Researcher: Which surface of the target, a bacterial nucleotidyltransferase family protein, does this nanobody cover?

Target: MNQTAAIVLAAGASRRLGQPKQALLHVGEPLLLRAARLARAAGAEPVIVVLGAYAAQLRPLLAGETVQIVENPDWEAGMGSSIRCGMAALPDTCEAVLFLVVDQPGLSVTHLQALLQATSGPYSMAASAYGQKLGVPAVFTARHFAALRTHEGPNGARQLLRSLPEQVARVPFPEGAWDIDRPEDLDRLSP

Starting nanobody: QVQLVESGGGLVRTGGSLRLSCAASGSISSLQLYKWYRQAPGLQREWIATIYSKTFSKYASSVEGRFTGSRENEETVYLYLNNLEPEDTAVYYCEVYLILEAESYWGQGTQVTVSS

Predicted starting complex, target first:
């Protein structure tokens, strides 16, 4: 089995929500811990967690977890800076990387496994499909690491997916459209 | 201005059980987590459990399967100690970590003594 790392993008400030979404509970489990657990259960190793806006507040939640924590001091520059920060921690032995966020309570191990298995043949990438749109979680094979390490801009990995659509396996994830972004989205959680 | 009080310690025989309580008073925000530690004489304090919610907790390998944490509400957590061994003899401490404040508060501890 080729080594695939996971990068949990958890650096955001949750400004529309007004509190750190990473610490919110879903079925009793903090969203940050849930994302890391699902990635590991799907077979990703290592699991790298990128913290930013709430790094000091959130680091104690991860104490004792089998994860690598990296802090992105440039988190305000957008998702691209957090992707570069996580990629800098990626072991040289990894042949693929899985990116995921914490704010998709509908995420499952089954979906992540489908993404990890979808990169074969013509597909050097796999992405979650929300109707016609593509997004995270997403898997990139090593041929894309240079682009991920140097990409500028707020959209991060989505621009790469759009640039080479014939190389992207689309894995349906309608449940992922229901993310936690604003206070009214809290009804989607079972604390 | 948070105060923690642990209780429920005592003397128990090997194989016995105890329930420890940790009660917080003062200004407790809704984003918090509780941790249990223990300290045997002459040793460093050892983390043993983190209680995130009523249904989600994590444990050190030394106590997993024997100790169970639970949470009654935002101010009260428990630690059930089962199948106790003399090596479990220690002062048990509770910590509450207030996530938004990035601040911790500690109790004074409760003694657990396990006799042969």
């Amino acid at each position: 089995m080729n080594q695939t790392a996971a990068i949990v993008l958890a650096a955001g400030a949750s400004r529309r929500l007004g509190q750190p979404k990473q610490a919110l509970l879903h079925v009793g489990e903090p969203l940050l811990l849930r994302a890391a657990r699902l990635a590991r259960a799907a077979g990703a190793e290592p699991v790298i967690v990128v913290l930013g806006a709430y790094a000091a507040q959130l680091r104690p939640l991860l104490a004792g977890e089998t994860v690598q924590i990296v802090e992105n001091p440039d988190w305000e520059a957008g998702m691209g800076s957090s992707i570069r920060c996580g990629m800098a921690a990626l072991p040289d032995t990894c042949e693929a990387v899985l990116f995921l966020v914490v704010d998709q309570p509908g995420l499952s191990v089954t979906h992540l496994q489908a993404l990890l298995q979808a990169t074969s043949g013509p597909y050097s990438m796999a992405a979650s499909a929300y109707g016609q749109k593509l997004g995270v979680p997403a898997v990139f094979t090593a041929r894309h690491f240079a682009a991920l390490r140097t990409h500028e801009g707020p959209n991060g990995a989505r621009q790469l997916l759009r640039s080479l659509p014939e190389q992207v396996a689309r894995v349906p994830f309608p449940e992922g459209a229901w993310d936690i972004d604003r206070p009214e989205d809290l009804d989607r959680l079972s604390p | 201005q948070v105060q923690l009080v642990e209780s429920g310690g005592g003397l128990v025989r090997t194989g016995g059980s105890l329930r420890l309580s940790c009660a917080a008073s003062g200004s407790i925000s809704s984003l918090q987590l509780y941790k249990w530690y223990r300290q045997a004489p002459g040793l460093q304090r050892e983390w043993i459990a983190t209680i995130y919610s009523k249904t989600f907790s994590k444990y050190a390998s030394s106590v997993e399967g024997r100790f169970t944490g639970s949470r009654e509400n935002e101010e009260t957590v428990y630690l059930y100690l089962n199948n106790l061994e003399p090596e479990d003899t220690a002062v048990y401490y509770c910590e509450v970590y207030l996530i938004l404040e990035a601040e911790s508060y500690w109790g004074q501890g409760t003694q657990v003594t396990v006799s042969s």

Modeller: It covers a patch of helices and loops. Numbering each chain sequentially, not by an antibody scheme, the target offers A23, L33, A56, Q57, P60 and L61 on helices, and P20, G28, E29, P30 and E65 on loops. Every structure and binding outcome here is a computed prediction, not a measurement.

Researcher: Tighter or looser binding after the binder mutations L33F, S53P and L100H?

Modeller: Much looser, the prediction says. Originally, binder L33 in CDR1 rests on target L61, S53 in CDR2 hydrogen-bonds to target G28's backbone, and L100 in CDR3 meets target P20. The variant has no reliable pose, so blame can't be assigned.

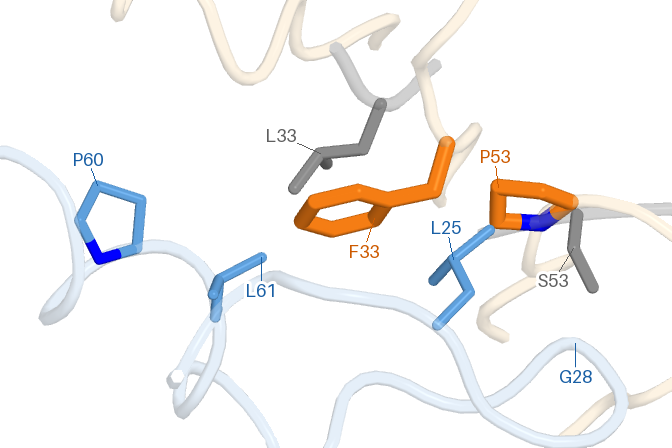
S53P and L33F near target L25, G28, P60 and L61, with old side chains gray, new ones orange and target residues blue. Only one of the repeated predictions is pictured each time, with dashes for its possible hydrogen bonds; the text goes by what most predictions agree on, which may be fewer bonds.

Researcher: Would S29P, K58R and Y97F be a gain or a loss?

Modeller: A predicted gain, making this the baseline. In CDR3, F97 gives up tyrosine's backbone hydrogen bonds but still lies against target Q57 and P60. In CDR2, R58 keeps the salt bridge to target E65, despite nearing positively charged target R37. CDR1 position 29 makes no lasting contact either way. Binder K35, W47 and Y52 gain contacts with target P60, G64 and L61 respectively, while binder L31 leaves target P20. No single mutation can take credit.

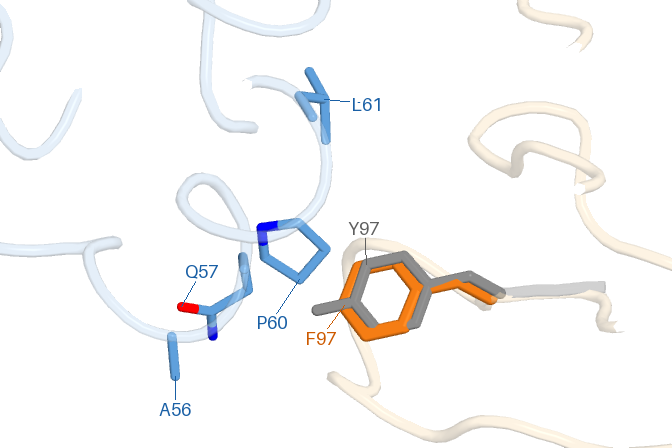
Y97F beside target A56, Q57, P60 and L61.

Researcher: Do L31F and L33R, both in CDR1, improve complementarity?

Modeller: No, predicted binding worsens sharply, with no dependable pose. Binder L31 only grazes target Q19 and A23. Arginine at 33 would put a charge against hydrophobic target L61, a plausible but unisolated cause.

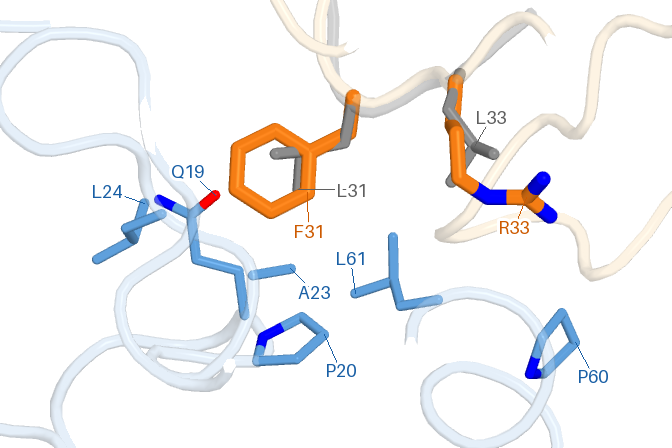
L31F and L33R near target Q19, P20, A23 and L61.

Researcher: Would F56I, I99V and L100F compromise the binder's hold?

Modeller: Yes, severely, in the model. CDR2's F56 spans target G28, E29, P30 and L33, whereas isoleucine reaches only the first two. In CDR3, the shorter V99 keeps target Q57 and L61 but loses A23, while F100 adds target Q19 to P20. The lost nonpolar packing probably outweighs that addition.

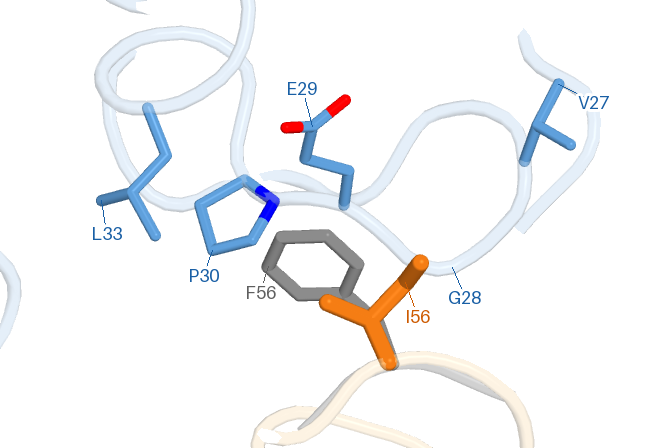
F56I beside target G28, E29, P30 and L33.

Researcher: Does the Y52F, S53N variant weaken or strengthen the association?

Modeller: It is predicted to weaken it greatly. Without its hydroxyl, CDR2 residue 52 loses a hydrogen bond to target L61's backbone, and the packing there, keeping target P30 and L33. N53 loses serine's bond to target G28. Binder F56 and I99 shed contacts too, so the two backbone bonds may help seat the whole interface.

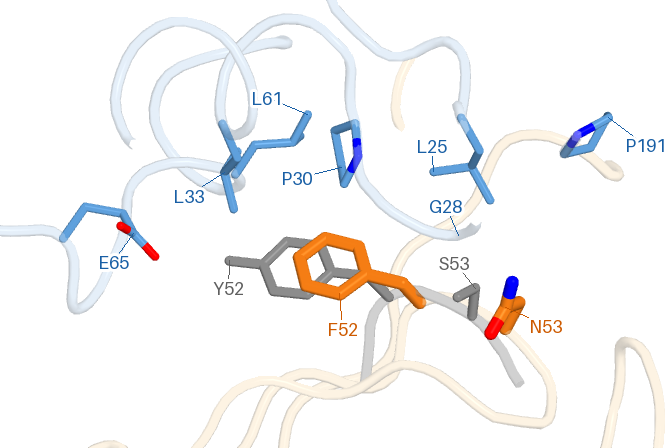
Y52F and S53N near target G28, P30, L33 and L61.

Researcher: Tighter or looser after L33M, K35F and F56Y?

Modeller: Far looser by prediction, and no convincing pose emerges. Phenylalanine at 35 in CDR1 cannot supply lysine's hydrogen bond to target P60's backbone. But the side chains on target L61 and P30 also change, leaving the cause open.

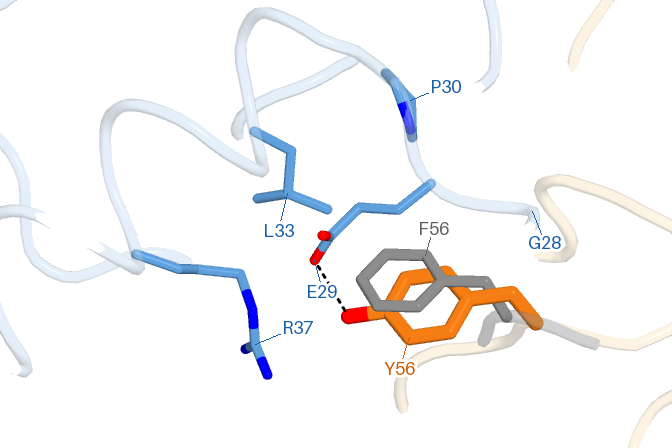
F56Y beside target G28, E29, P30 and L33.

Researcher: Would S53H alone be a gain or a loss?

Modeller: A large predicted loss. Histidine lies against target L25 and G28 but lacks the hydrogen bond to G28. Extra contact apparently can't replace serine's small, well-placed hydroxyl.

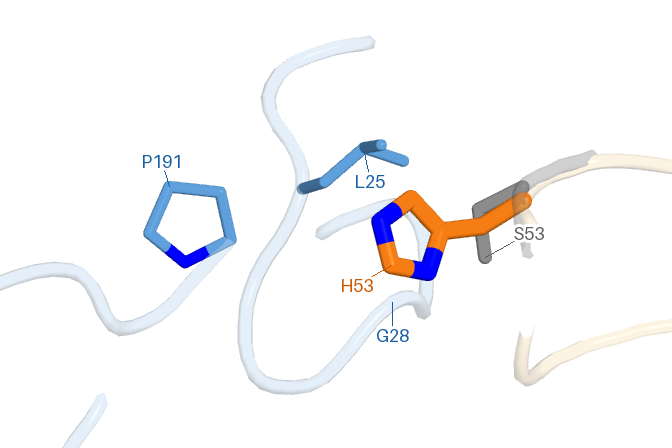
S53H near target L25 and G28.

Researcher: Does F97L improve the fit?

Modeller: No, computed binding is much worse. Leucine keeps target P60 but drops Q57. Binder L33 picks up target P60, while binder I99 loses target A23. A broad ring seems necessary to cover both Q57 and P60.

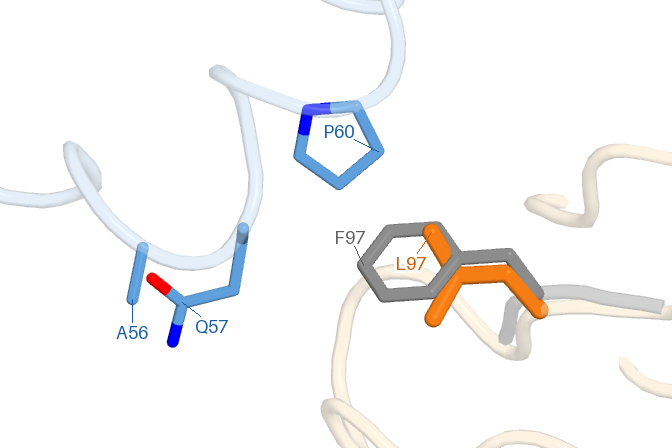
F97L beside target A56, Q57 and P60.

Researcher: Would S53T compromise the hold?

Modeller: Yes, it is expected to, badly, and the pose becomes uncertain. Threonine retains a hydroxyl but adds a methyl group, which suggests there is little tolerance for branching beside target G28.

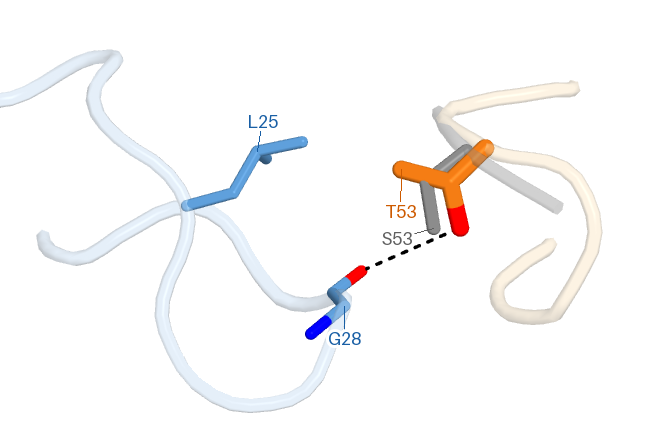
S53T near target L25 and G28.

Researcher: Does L33V weaken or strengthen the association?

Modeller: It strengthens it in the prediction and becomes the baseline. Valine still meets target L61. Binder A102 gains target Q57 as I99 releases it, and binder F56 loses target L33. These exchanges don't clearly explain the gain, though a smaller hydrophobic side chain may let the loops settle closer.

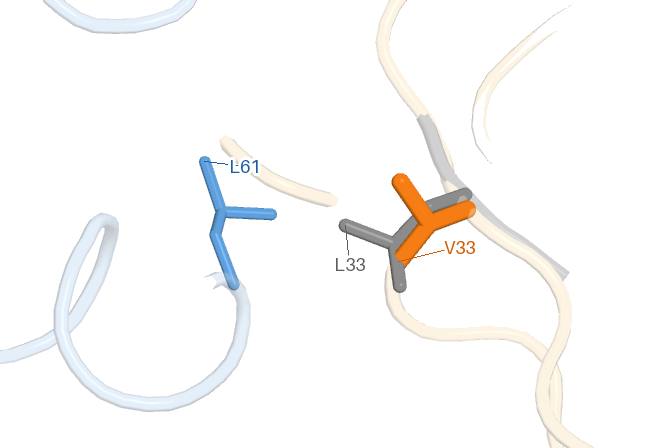
L33V beside target L61.

Researcher: Tighter or looser after Y52I, S53T and L100S?

Modeller: Predicted to be much looser, without a trustworthy pose. S53T was already harmful alone. Isoleucine lacks the ring and hydroxyl that binder Y52 sets against target P30, L33 and L61, and serine offers target P20 less nonpolar surface, but their individual costs are unknown.

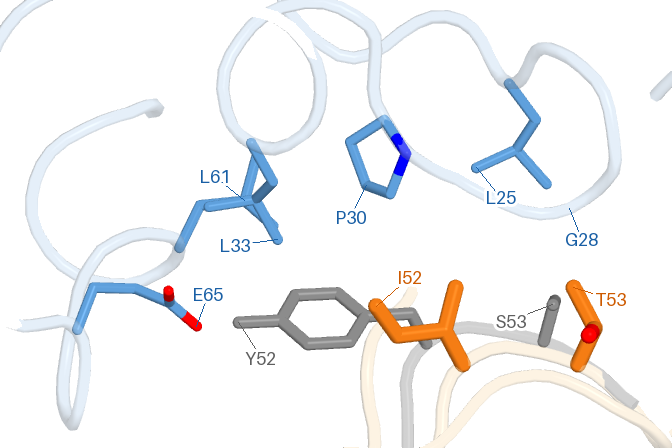
Y52I and S53T near target G28, P30, L33 and L61.

Researcher: Would L31M with L100I be a gain or a loss?

Modeller: A computed gain, and both join the baseline. Where binder L31 merely brushed target Q19, the flexible methionine nestles against target A23. I100 only skims target P20 and Q57, easing leucine's contact with P20, and binder F56 regains target L33. The new nonpolar packing may be responsible, but neither mutation is seen alone.

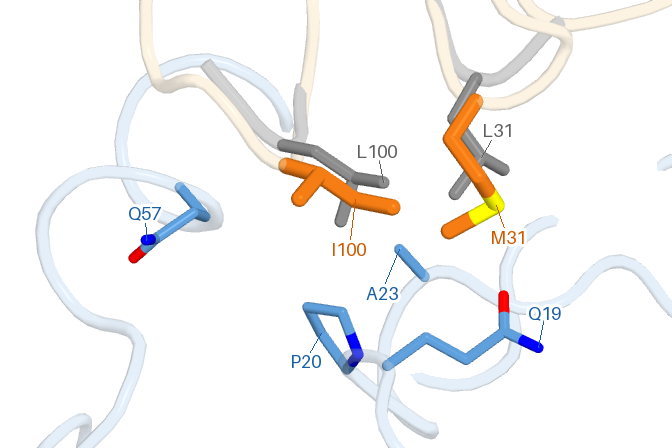
L31M and L100I near target Q19, P20, A23 and Q57.

Researcher: Do S53R, T55R and A102L improve complementarity?

Modeller: No, modelled binding falls steeply, and the binder can't be placed with confidence. In CDR2, arginines replace the serine bonded to target G28 and a threonine grazing target V27 and G28. CDR3's A102 sits against target A56 and Q57. All three side chains grow, so crowding is plausible.

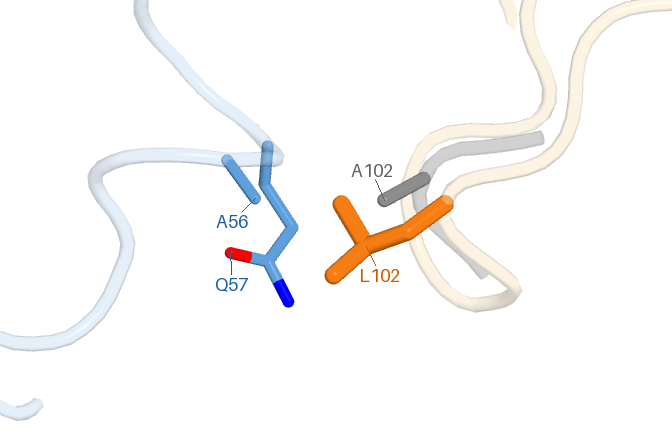
A102L beside target A56 and Q57, with the variant laid onto the earlier design's pose.

Researcher: Would F97L compromise the hold on this newer baseline?

Modeller: Yes, the predicted loss is again large. Leucine once more touches target P60 without Q57, supporting the case for a ring here.

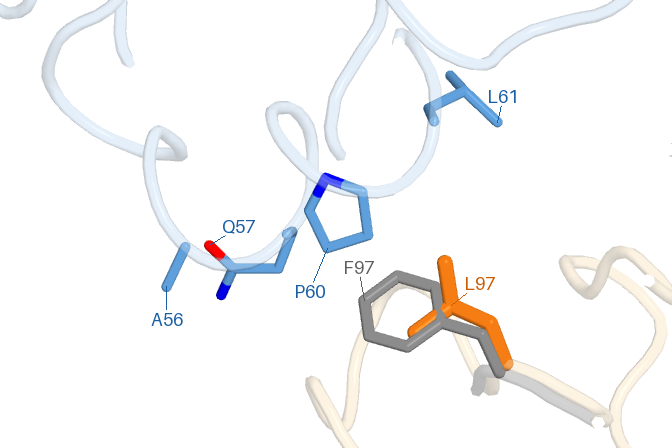
F97L near target A56, Q57, P60 and L61.

Researcher: Does F56L with R58A weaken or strengthen the association?

Modeller: It weakens it substantially, according to the model. Like isoleucine earlier, L56 keeps target G28 and E29 but misses P30 and L33. Alanine removes the salt bridge to target E65. Either loss could matter.

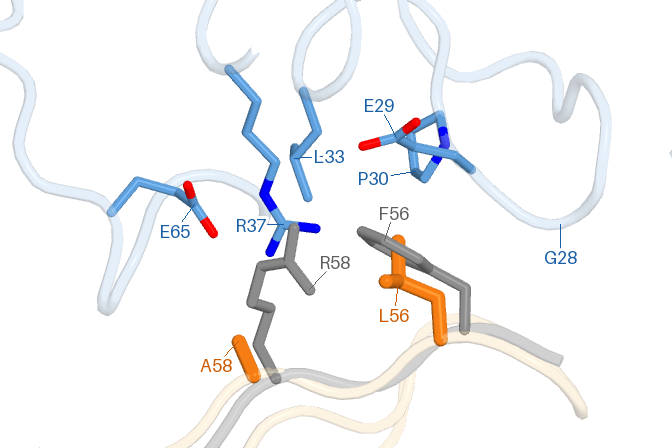
F56L and R58A near target P30, L33, R37 and E65.

Researcher: Which design is best overall?

Modeller: The one carrying S29P, L31M, L33V, K58R, Y97F and L100I. It is predicted to bind far better than the start, with a confidently modelled interface.

Final nanobody: QVQLVESGGGLVRTGGSLRLSCAASGSIPSMQVYKWYRQAPGLQREWIATIYSKTFSRYASSVEGRFTGSRENEETVYLYLNNLEPEDTAVYYCEVFLIIEAESYWGQGTQVTVSS

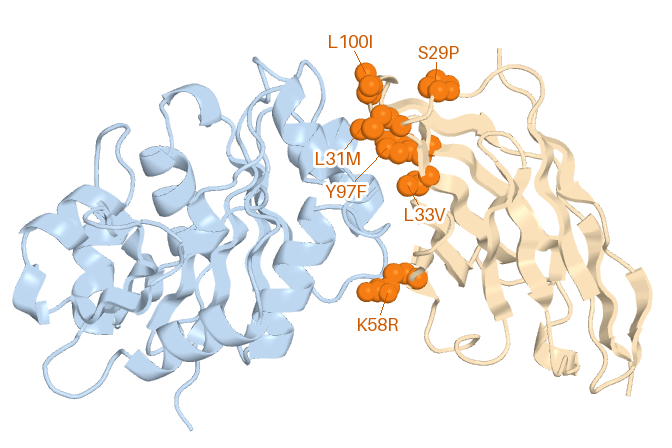
The final complex, with the target pale blue, the binder pale orange and side chains that differ from the start as orange spheres.

Researcher: What does this target want from a binder?

Modeller: The predictions favor nonpolar packing held in place by backbone hydrogen bonds. Single mutations give the clearest evidence: serine at binder position 53 for target G28, an aromatic ring at 97 across target Q57 and P60, and compact valine at 33 against target L61.

Combined steps suggest keeping binder Y52 for target L61's backbone, K35 for target P60's, F56 over target P30 and L33, and a positive charge at 58 facing target E65. Binder M31 and I99 cover target A23, and small A102 fits against target A56 and Q57.

The predictions argue against enlarging binder residue 53 or swapping the ring at 97 for leucine and, less certainly, against bulk or charge at 33 and aliphatic replacements at 52 or 56.